The target was an ANR family transcriptional regulator from Vibrio.

Target sequence: MINQESPRYQSRAESARKQEINGQFELAFVSWSAAAESALCGQNRHWAQARADHCRAKIATQRRAQEMQEVVHV

Starting minibinder sequence: NEGYDELWDVLLEKYGTKPPPKALEYVKIGNDLGEEFEEKVKDIKSEKEKEKIKAKFAKKFEKVIKEVKAN

Folding the sequences together gives this model.
Amino acid sequence: MINQESPRYQSRAESARKQEINGQFELAFVSWSAAAESALCGQNRHWAQARADHCRAKIATQRRAQEMQEVVHV
Amino acid sequence: NEGYDELWDVLLEKYGTKPPPKALEYVKIGNDLGEEFEEKVKDIKSEKEKEKIKAKFAKKFEKVIKEVKAN
Repeated sequence: MINQESPRYQSRAESARKQEINGQFELAFVSWSAAAESALCGQNRHWAQARADHCRAKIATQRRAQEMQEVVHV
Repeated sequence: NEGYDELWDVLLEKYGTKPPPKALEYVKIGNDLGEEFEEKVKDIKSEKEKEKIKAKFAKKFEKVIKEVKAN
């Protein structure tokens, strides 16, 4: 029997959504990635992958911005 | 890009964890705009020219954001 979407996807994606809203992008990346792995629906998998990629980019951008603020030279 | 980040926030707010096919269309539009922006600025050394391009793309993202909110 094929379900529309897995309960595991729904749980992981909801956690990821909350973590992303709270600015916890490292946690959100892990949760969206796990949601993508659990997704049965191609649309949900694609969405979770896109959100995970966005979270990864946010981590890198925040890390670079933080480093520039901490470095006075150059 | 600030407009890029805002688009992603708006998409999350509106669609949450169960996107309709339309949401994925907006993801593609946003990624395509981001890619176009990076391509246009990658070889530009003038900060003044980069700021002009940033402003153009901020307006492009704003239009997409308004469309997402309206639908």

Every structure and binding effect described here was predicted by computation, not measured.

Variant Y4H, assessed against the target, gave a predicted gain in affinity over the starting design. Tyr4, in the binder's first helix, had only grazed target His54, and the smaller histidine made no lasting contact with the target. The contacts did not explain the gain. This variant became the current lead.

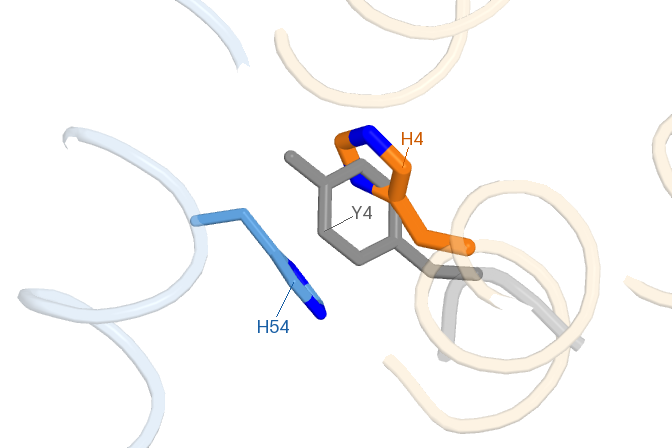
Close-up of Y4H near target His54, with the old side chain in gray, the new one in orange and the target residue in blue. Each close-up shows one of several predicted models, with close polar atoms joined by dashes; the text counts only contacts that most of the models share.

The binding prediction for T17V with K18Y was essentially no change. In the binder loop after the first helix, Val17 kept the backbone hydrogen bond to target Tyr9 and the contacts with target Ala13 and Arg17. It lost the threonine's hydrogen bond to target Gln10 but reached target Glu14. Binder Lys18 had only brushed target Gln10 and Asn44, whereas the tyrosine lay against target Ile2, Glu5, Tyr9 and Gln10 and hydrogen-bonded to the last. The broader contact brought no net benefit, and neither mutation was kept.

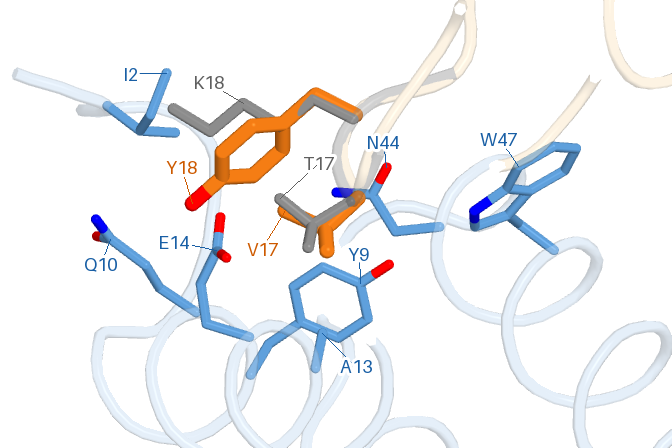
Close-up of T17V and K18Y with target Ile2, Tyr9, Gln10, Ala13, Glu14, Asn44 and Trp47.

When L11I and K18E were tried together, modelled binding dropped sharply. In the binder's first helix, Ile11 rested against target Trp47 as leucine had, while Glu18 in the loop formed a hydrogen bond to target Gln10. These contacts did not account for the loss. A β-branched residue may have suited the helix less well, or the charge reversal may have been costly. The current lead was unchanged.

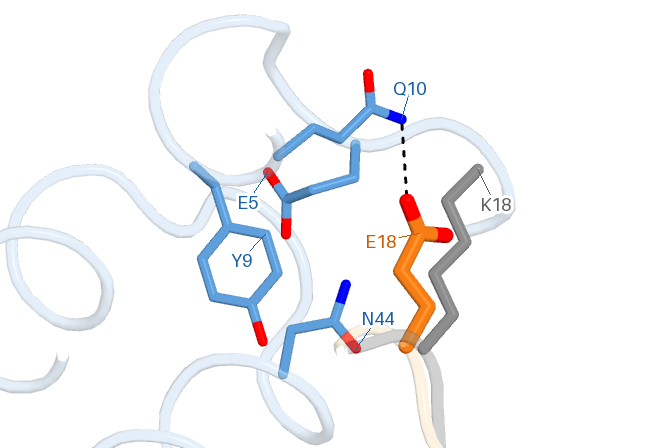
Close-up of K18E with target Glu5, Tyr9, Gln10 and Asn44.

In the variant combining L11A and A23L, predicted recognition of the target was far poorer. Binder Leu11 had leaned on target Trp47, and Ala23, in the binder's second helix, had made glancing contact with the same residue. The variant could not be placed reliably on the target, so its contacts were unknown. Removing bulk at one position and adding it at the other may have spoiled the fit around the tryptophan. Both mutations were dropped.

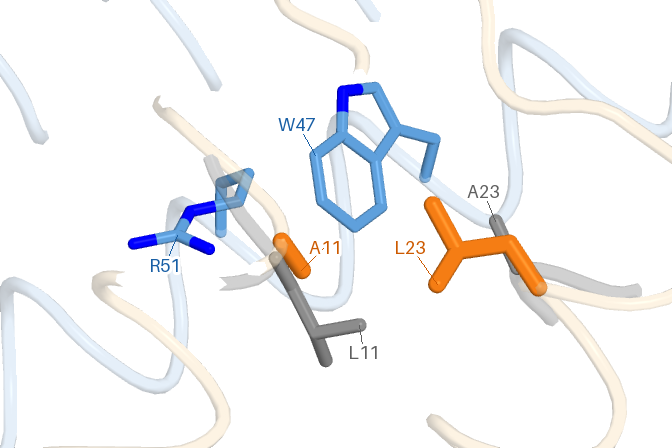
Close-up of L11A and A23L with target Trp47 and Arg51.

Next came W8N with T17Y, which greatly worsened computed binding. Trp8, in the binder's first helix, had lain against target Arg51 and His54. Asparagine kept the backbone hydrogen bond to Arg51 and both touched and hydrogen-bonded to His54, but lost the packing against Arg51. Binder Tyr17 retained the backbone bond to target Tyr9 and contacted target Gln10, Ala13 and Glu14, giving up the hydrogen bond to Gln10 and the contact with target Arg17. Reduced packing against either arginine could have contributed, and the pair was not kept.

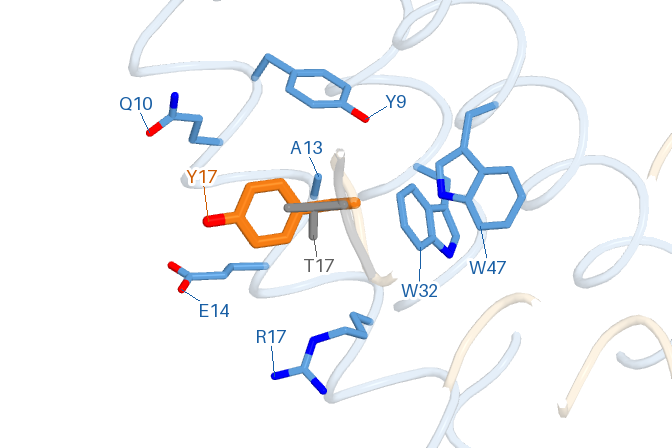
Close-up of T17Y with target Tyr9, Gln10, Ala13, Glu14, Arg17, Trp32 and Trp47.

Variant L12Q with L24I showed a large loss in predicted affinity. Leu12, in the binder's first helix, had nestled among target Arg17, Glu20, Trp32 and Arg51. Glutamine stayed against both arginines and hydrogen-bonded to Glu20 but no longer met Trp32. In the second helix, binder Ile24 preserved the contacts with target Gln43, His46 and Trp47, and nearby binder Pro19 gained a backbone hydrogen bond to Gln43. Placing a polar amide where leucine had met an aromatic ring was a plausible cause, though it was not tested alone. The current lead stood.

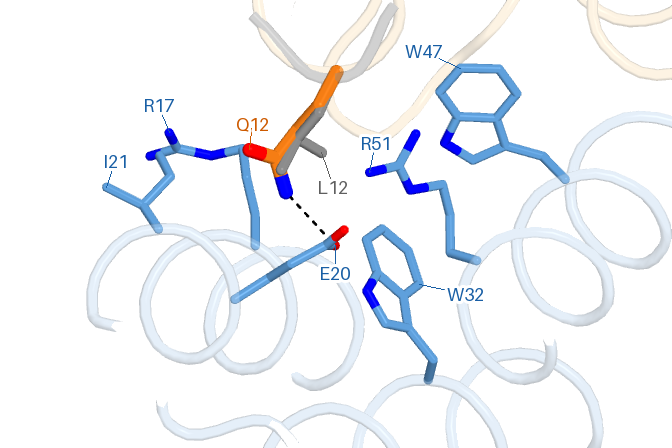
Close-up of L12Q with target Arg17, Glu20, Ile21, Trp32, Trp47 and Arg51.

The binding prediction for V27P was a loss. Val27, in the binder's second helix, had contacted target Trp47, and proline kept that contact while adding target Ala50. Proline lacks the backbone amide hydrogen that a helix uses for hydrogen bonding, so strain in the helix may have outweighed the added contact. Valine was retained.

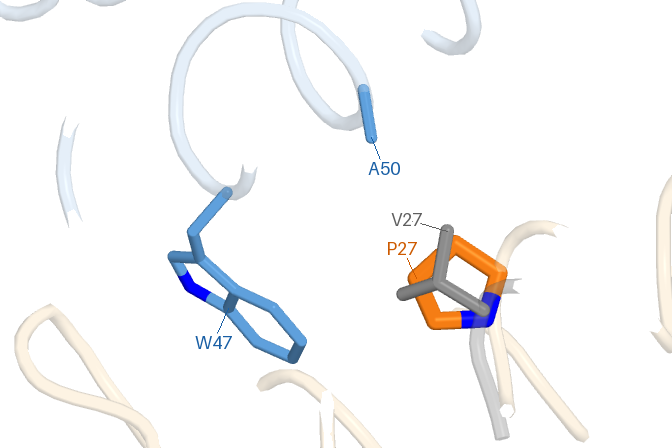
Close-up of V27P with target Trp47 and Ala50.

When P19M was tried, modelled binding to the target fell steeply. Pro19, in the binder loop, had sat against target Trp47, and with methionine no dependable bound arrangement emerged. The longer side chain may not have fitted the space between loop and target, despite being nonpolar. The mutation was discarded.

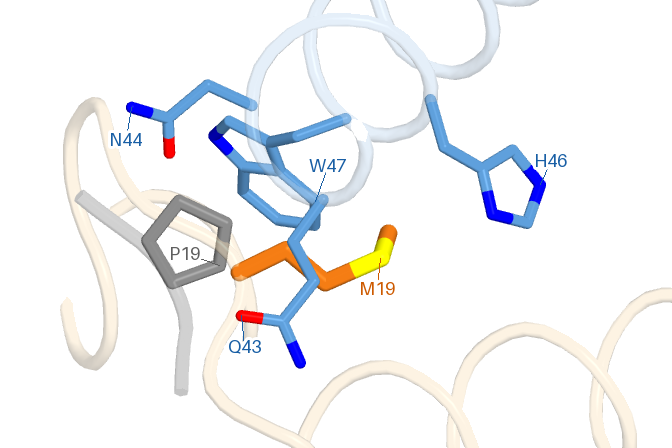
Close-up of P19M with target Gln43, Asn44, His46 and Trp47.

In the P19Q variant, predicted recognition of the target was also far poorer than in the current lead. The binder's position was again too uncertain to show what replaced the proline's contact with target Trp47. Polar and nonpolar side chains of similar length had fared alike, suggesting that size or shape mattered more than polarity here. The current lead was retained.

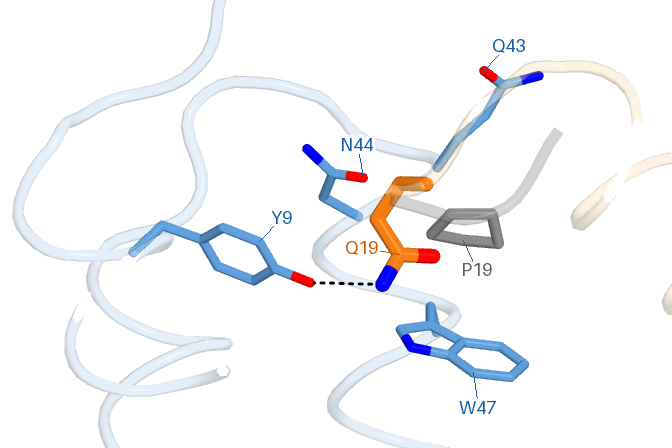
Close-up of P19Q with target Tyr9, Gln43, Asn44 and Trp47.

Next came W8M, which improved computed binding. Binder Met8 reproduced the tryptophan's interactions, with a backbone hydrogen bond to target Arg51 and close contact with target Arg51 and His54. The aromatic ring thus appeared dispensable. A flexible, nonpolar chain may have settled more easily against these residues, although the unchanged contacts could not establish this. W8M joined Y4H in the current lead.

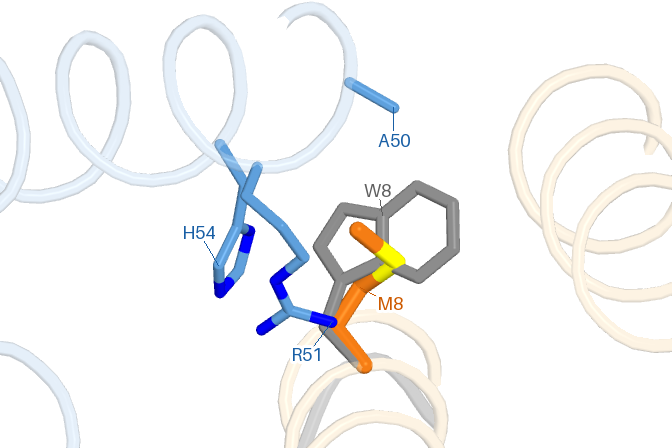
Close-up of W8M with target Ala50, Arg51 and His54.

Variant E62M, assessed against the target, showed no appreciable change in predicted affinity. Position 62 lay in the binder's third helix, where neither glutamate nor methionine engaged the target consistently. The result was in keeping with a position outside the interface, and the mutation was not carried forward.

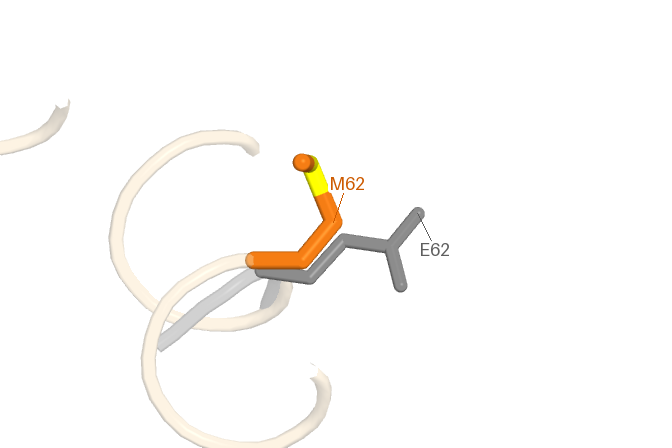
Close-up of E62M, with no target residue near enough to be drawn.

The binding prediction for L12M was a large loss. Binder Met12 met the same target residues as leucine, namely Arg17, Glu20, Trp32 and Arg51. Earlier in the helix, however, binder Asp5 lost its salt bridge to target Lys58 and lay against target His54 instead. The branched shape of leucine may have seated the helix in a way that unbranched methionine could not. The current lead kept Leu12.

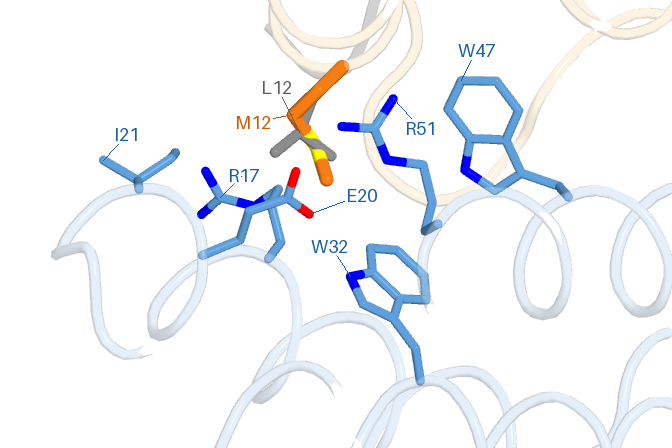
Close-up of L12M with target Arg17, Glu20, Ile21, Trp32, Trp47 and Arg51.

When G16D and P19R were tried together, modelled binding dropped heavily. In the binder loop, Gly16 had made a backbone hydrogen bond to target Trp47, which aspartate only skimmed. Binder Arg19 lost the proline's contact with Trp47 and scarcely reached target Asn44. Binder Tyr15 also left Trp47, and binder Leu12 left target Trp32. A new backbone hydrogen bond from Leu12 to target Arg17 did not compensate, nor did separation of the like charges on binder Asp9 and target Glu20. Either larger, charged residue could have displaced the loop, and neither was kept.

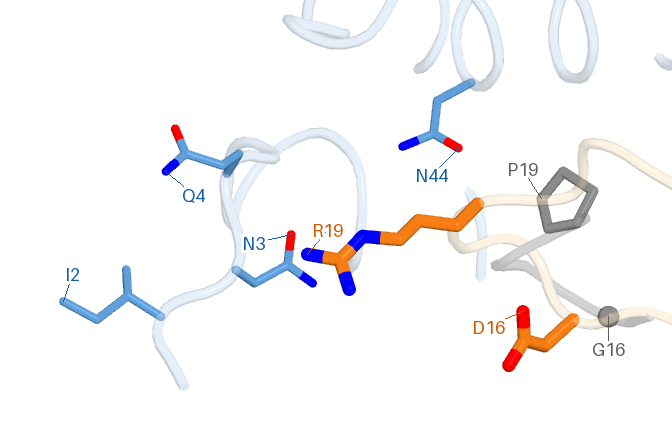
Close-up of G16D and P19R, with the old binder laid onto the new pose, near target Ile2, Asn3, Gln4 and Asn44.

In the variant combining P19G and N71D, predicted recognition of the target was better. Binder Gly19 exchanged the proline's contact with target Trp47 for a backbone hydrogen bond to target Asn44. Binder Thr17 picked up a hydrogen bond to target Gln10 and contact with target Glu14, while binder Lys18 gained a backbone hydrogen bond to Trp47. Glycine may have let the loop settle where long side chains could not. The binder's terminal residue 71 made no persistent target contact in either form, so P19G was the likelier contributor, though it was not isolated. Both mutations entered the current lead.

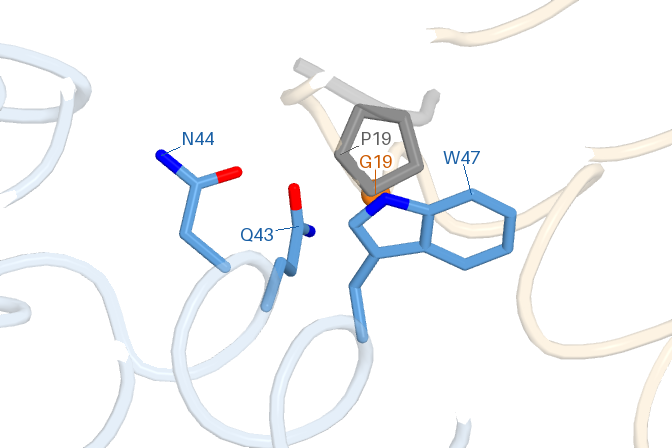
Close-up of P19G with target Gln43, Asn44 and Trp47.

Next came M8L with L11F, which severely worsened computed binding. Binder Met8 had rested on target Arg51 and His54, while binder Leu11 had by then made only light contact with target Trp47 and Arg51. The variant yielded no trustworthy complex from which to read new contacts. Branching at position 8 or a bulky ring at position 11 might have crowded this face of the helix. The pair was set aside.

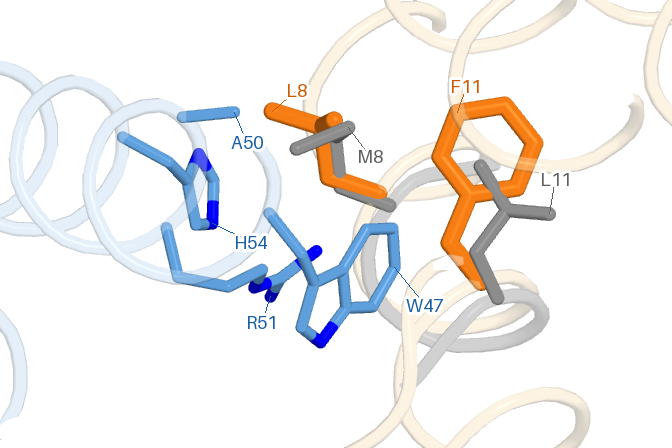
Close-up of M8L and L11F with target Trp47, Ala50, Arg51 and His54.

Variant P20T with F37V gave a predicted gain in affinity. Pro20, in the binder loop, had just reached target Gln43, and threonine made no stable target contact. Position 37, in the binder's second helix, had none before or after. The backbone hydrogen bond between binder Lys18 and target Trp47 was lost, so the contacts offered no explanation for the gain. Both mutations were carried into the current lead.

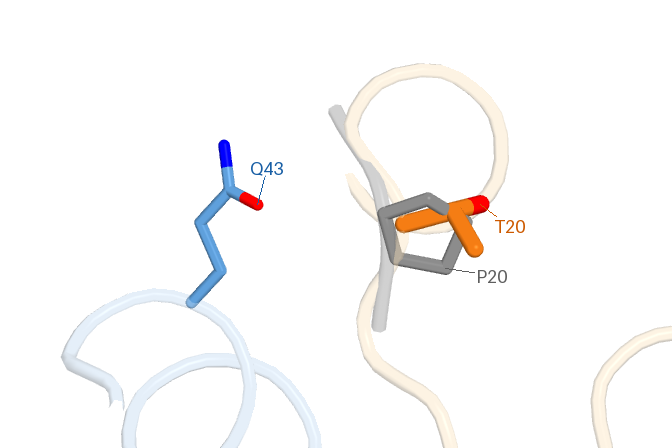
Close-up of P20T with target Gln43.

That variant was the best overall. It carried Y4H, W8M, P19G, P20T, F37V and N71D, had a confidently modelled interface, and was predicted to bind far better than the starting design.

Final sequence: NEGHDELMDVLLEKYGTKGTPKALEYVKIGNDLGEEVEEKVKDIKSEKEKEKIKAKFAKKFEKVIKEVKAD

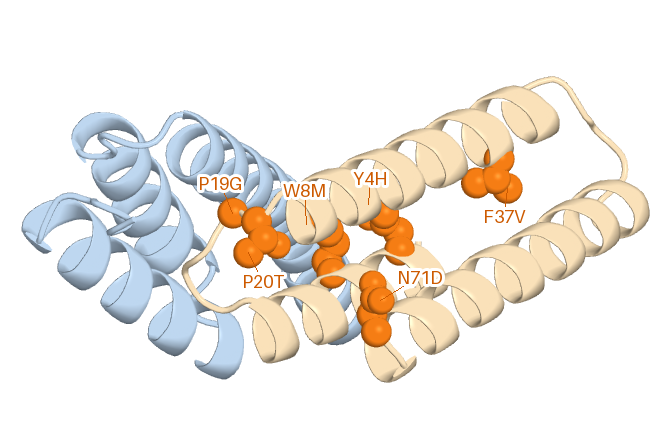
The whole final complex, with the target in pale blue, the binder in pale orange and the side chains that differ from the start as orange spheres.

Taken together, the predictions favored a binder that surrounded target Trp47 with aromatic and aliphatic side chains, supplied by Tyr15, Ala23, Leu24 and Val27. Binder Leu24 also covered target Gln43 and His46, with binder Pro21 against Gln43. Along the first helix, the favored arrangement had an acidic Asp5 paired with target Lys58 and a flexible, nonpolar Met8 against target Arg51 and His54. Binder position 12 appeared to need leucine's shape as well as its hydrophobicity to fit among target Arg17, Glu20, Trp32 and Arg51. In the loop, the predictions favored small residues making backbone hydrogen bonds: binder Gly16 to target Trp47, binder Thr17 to target Tyr9, and binder Gly19 to target Asn44.

The predictions disfavored long side chains at binder position 19, methionine at position 12 and proline at position 27. Replacing binder Leu11 or Gly16, or placing a polar amide at position 8 or 12, also accompanied large predicted losses, although each was tested only beside another mutation. Added contacts did not reliably help, and the predictions appeared to favor preserving the fit of the helices and loop around target Trp47.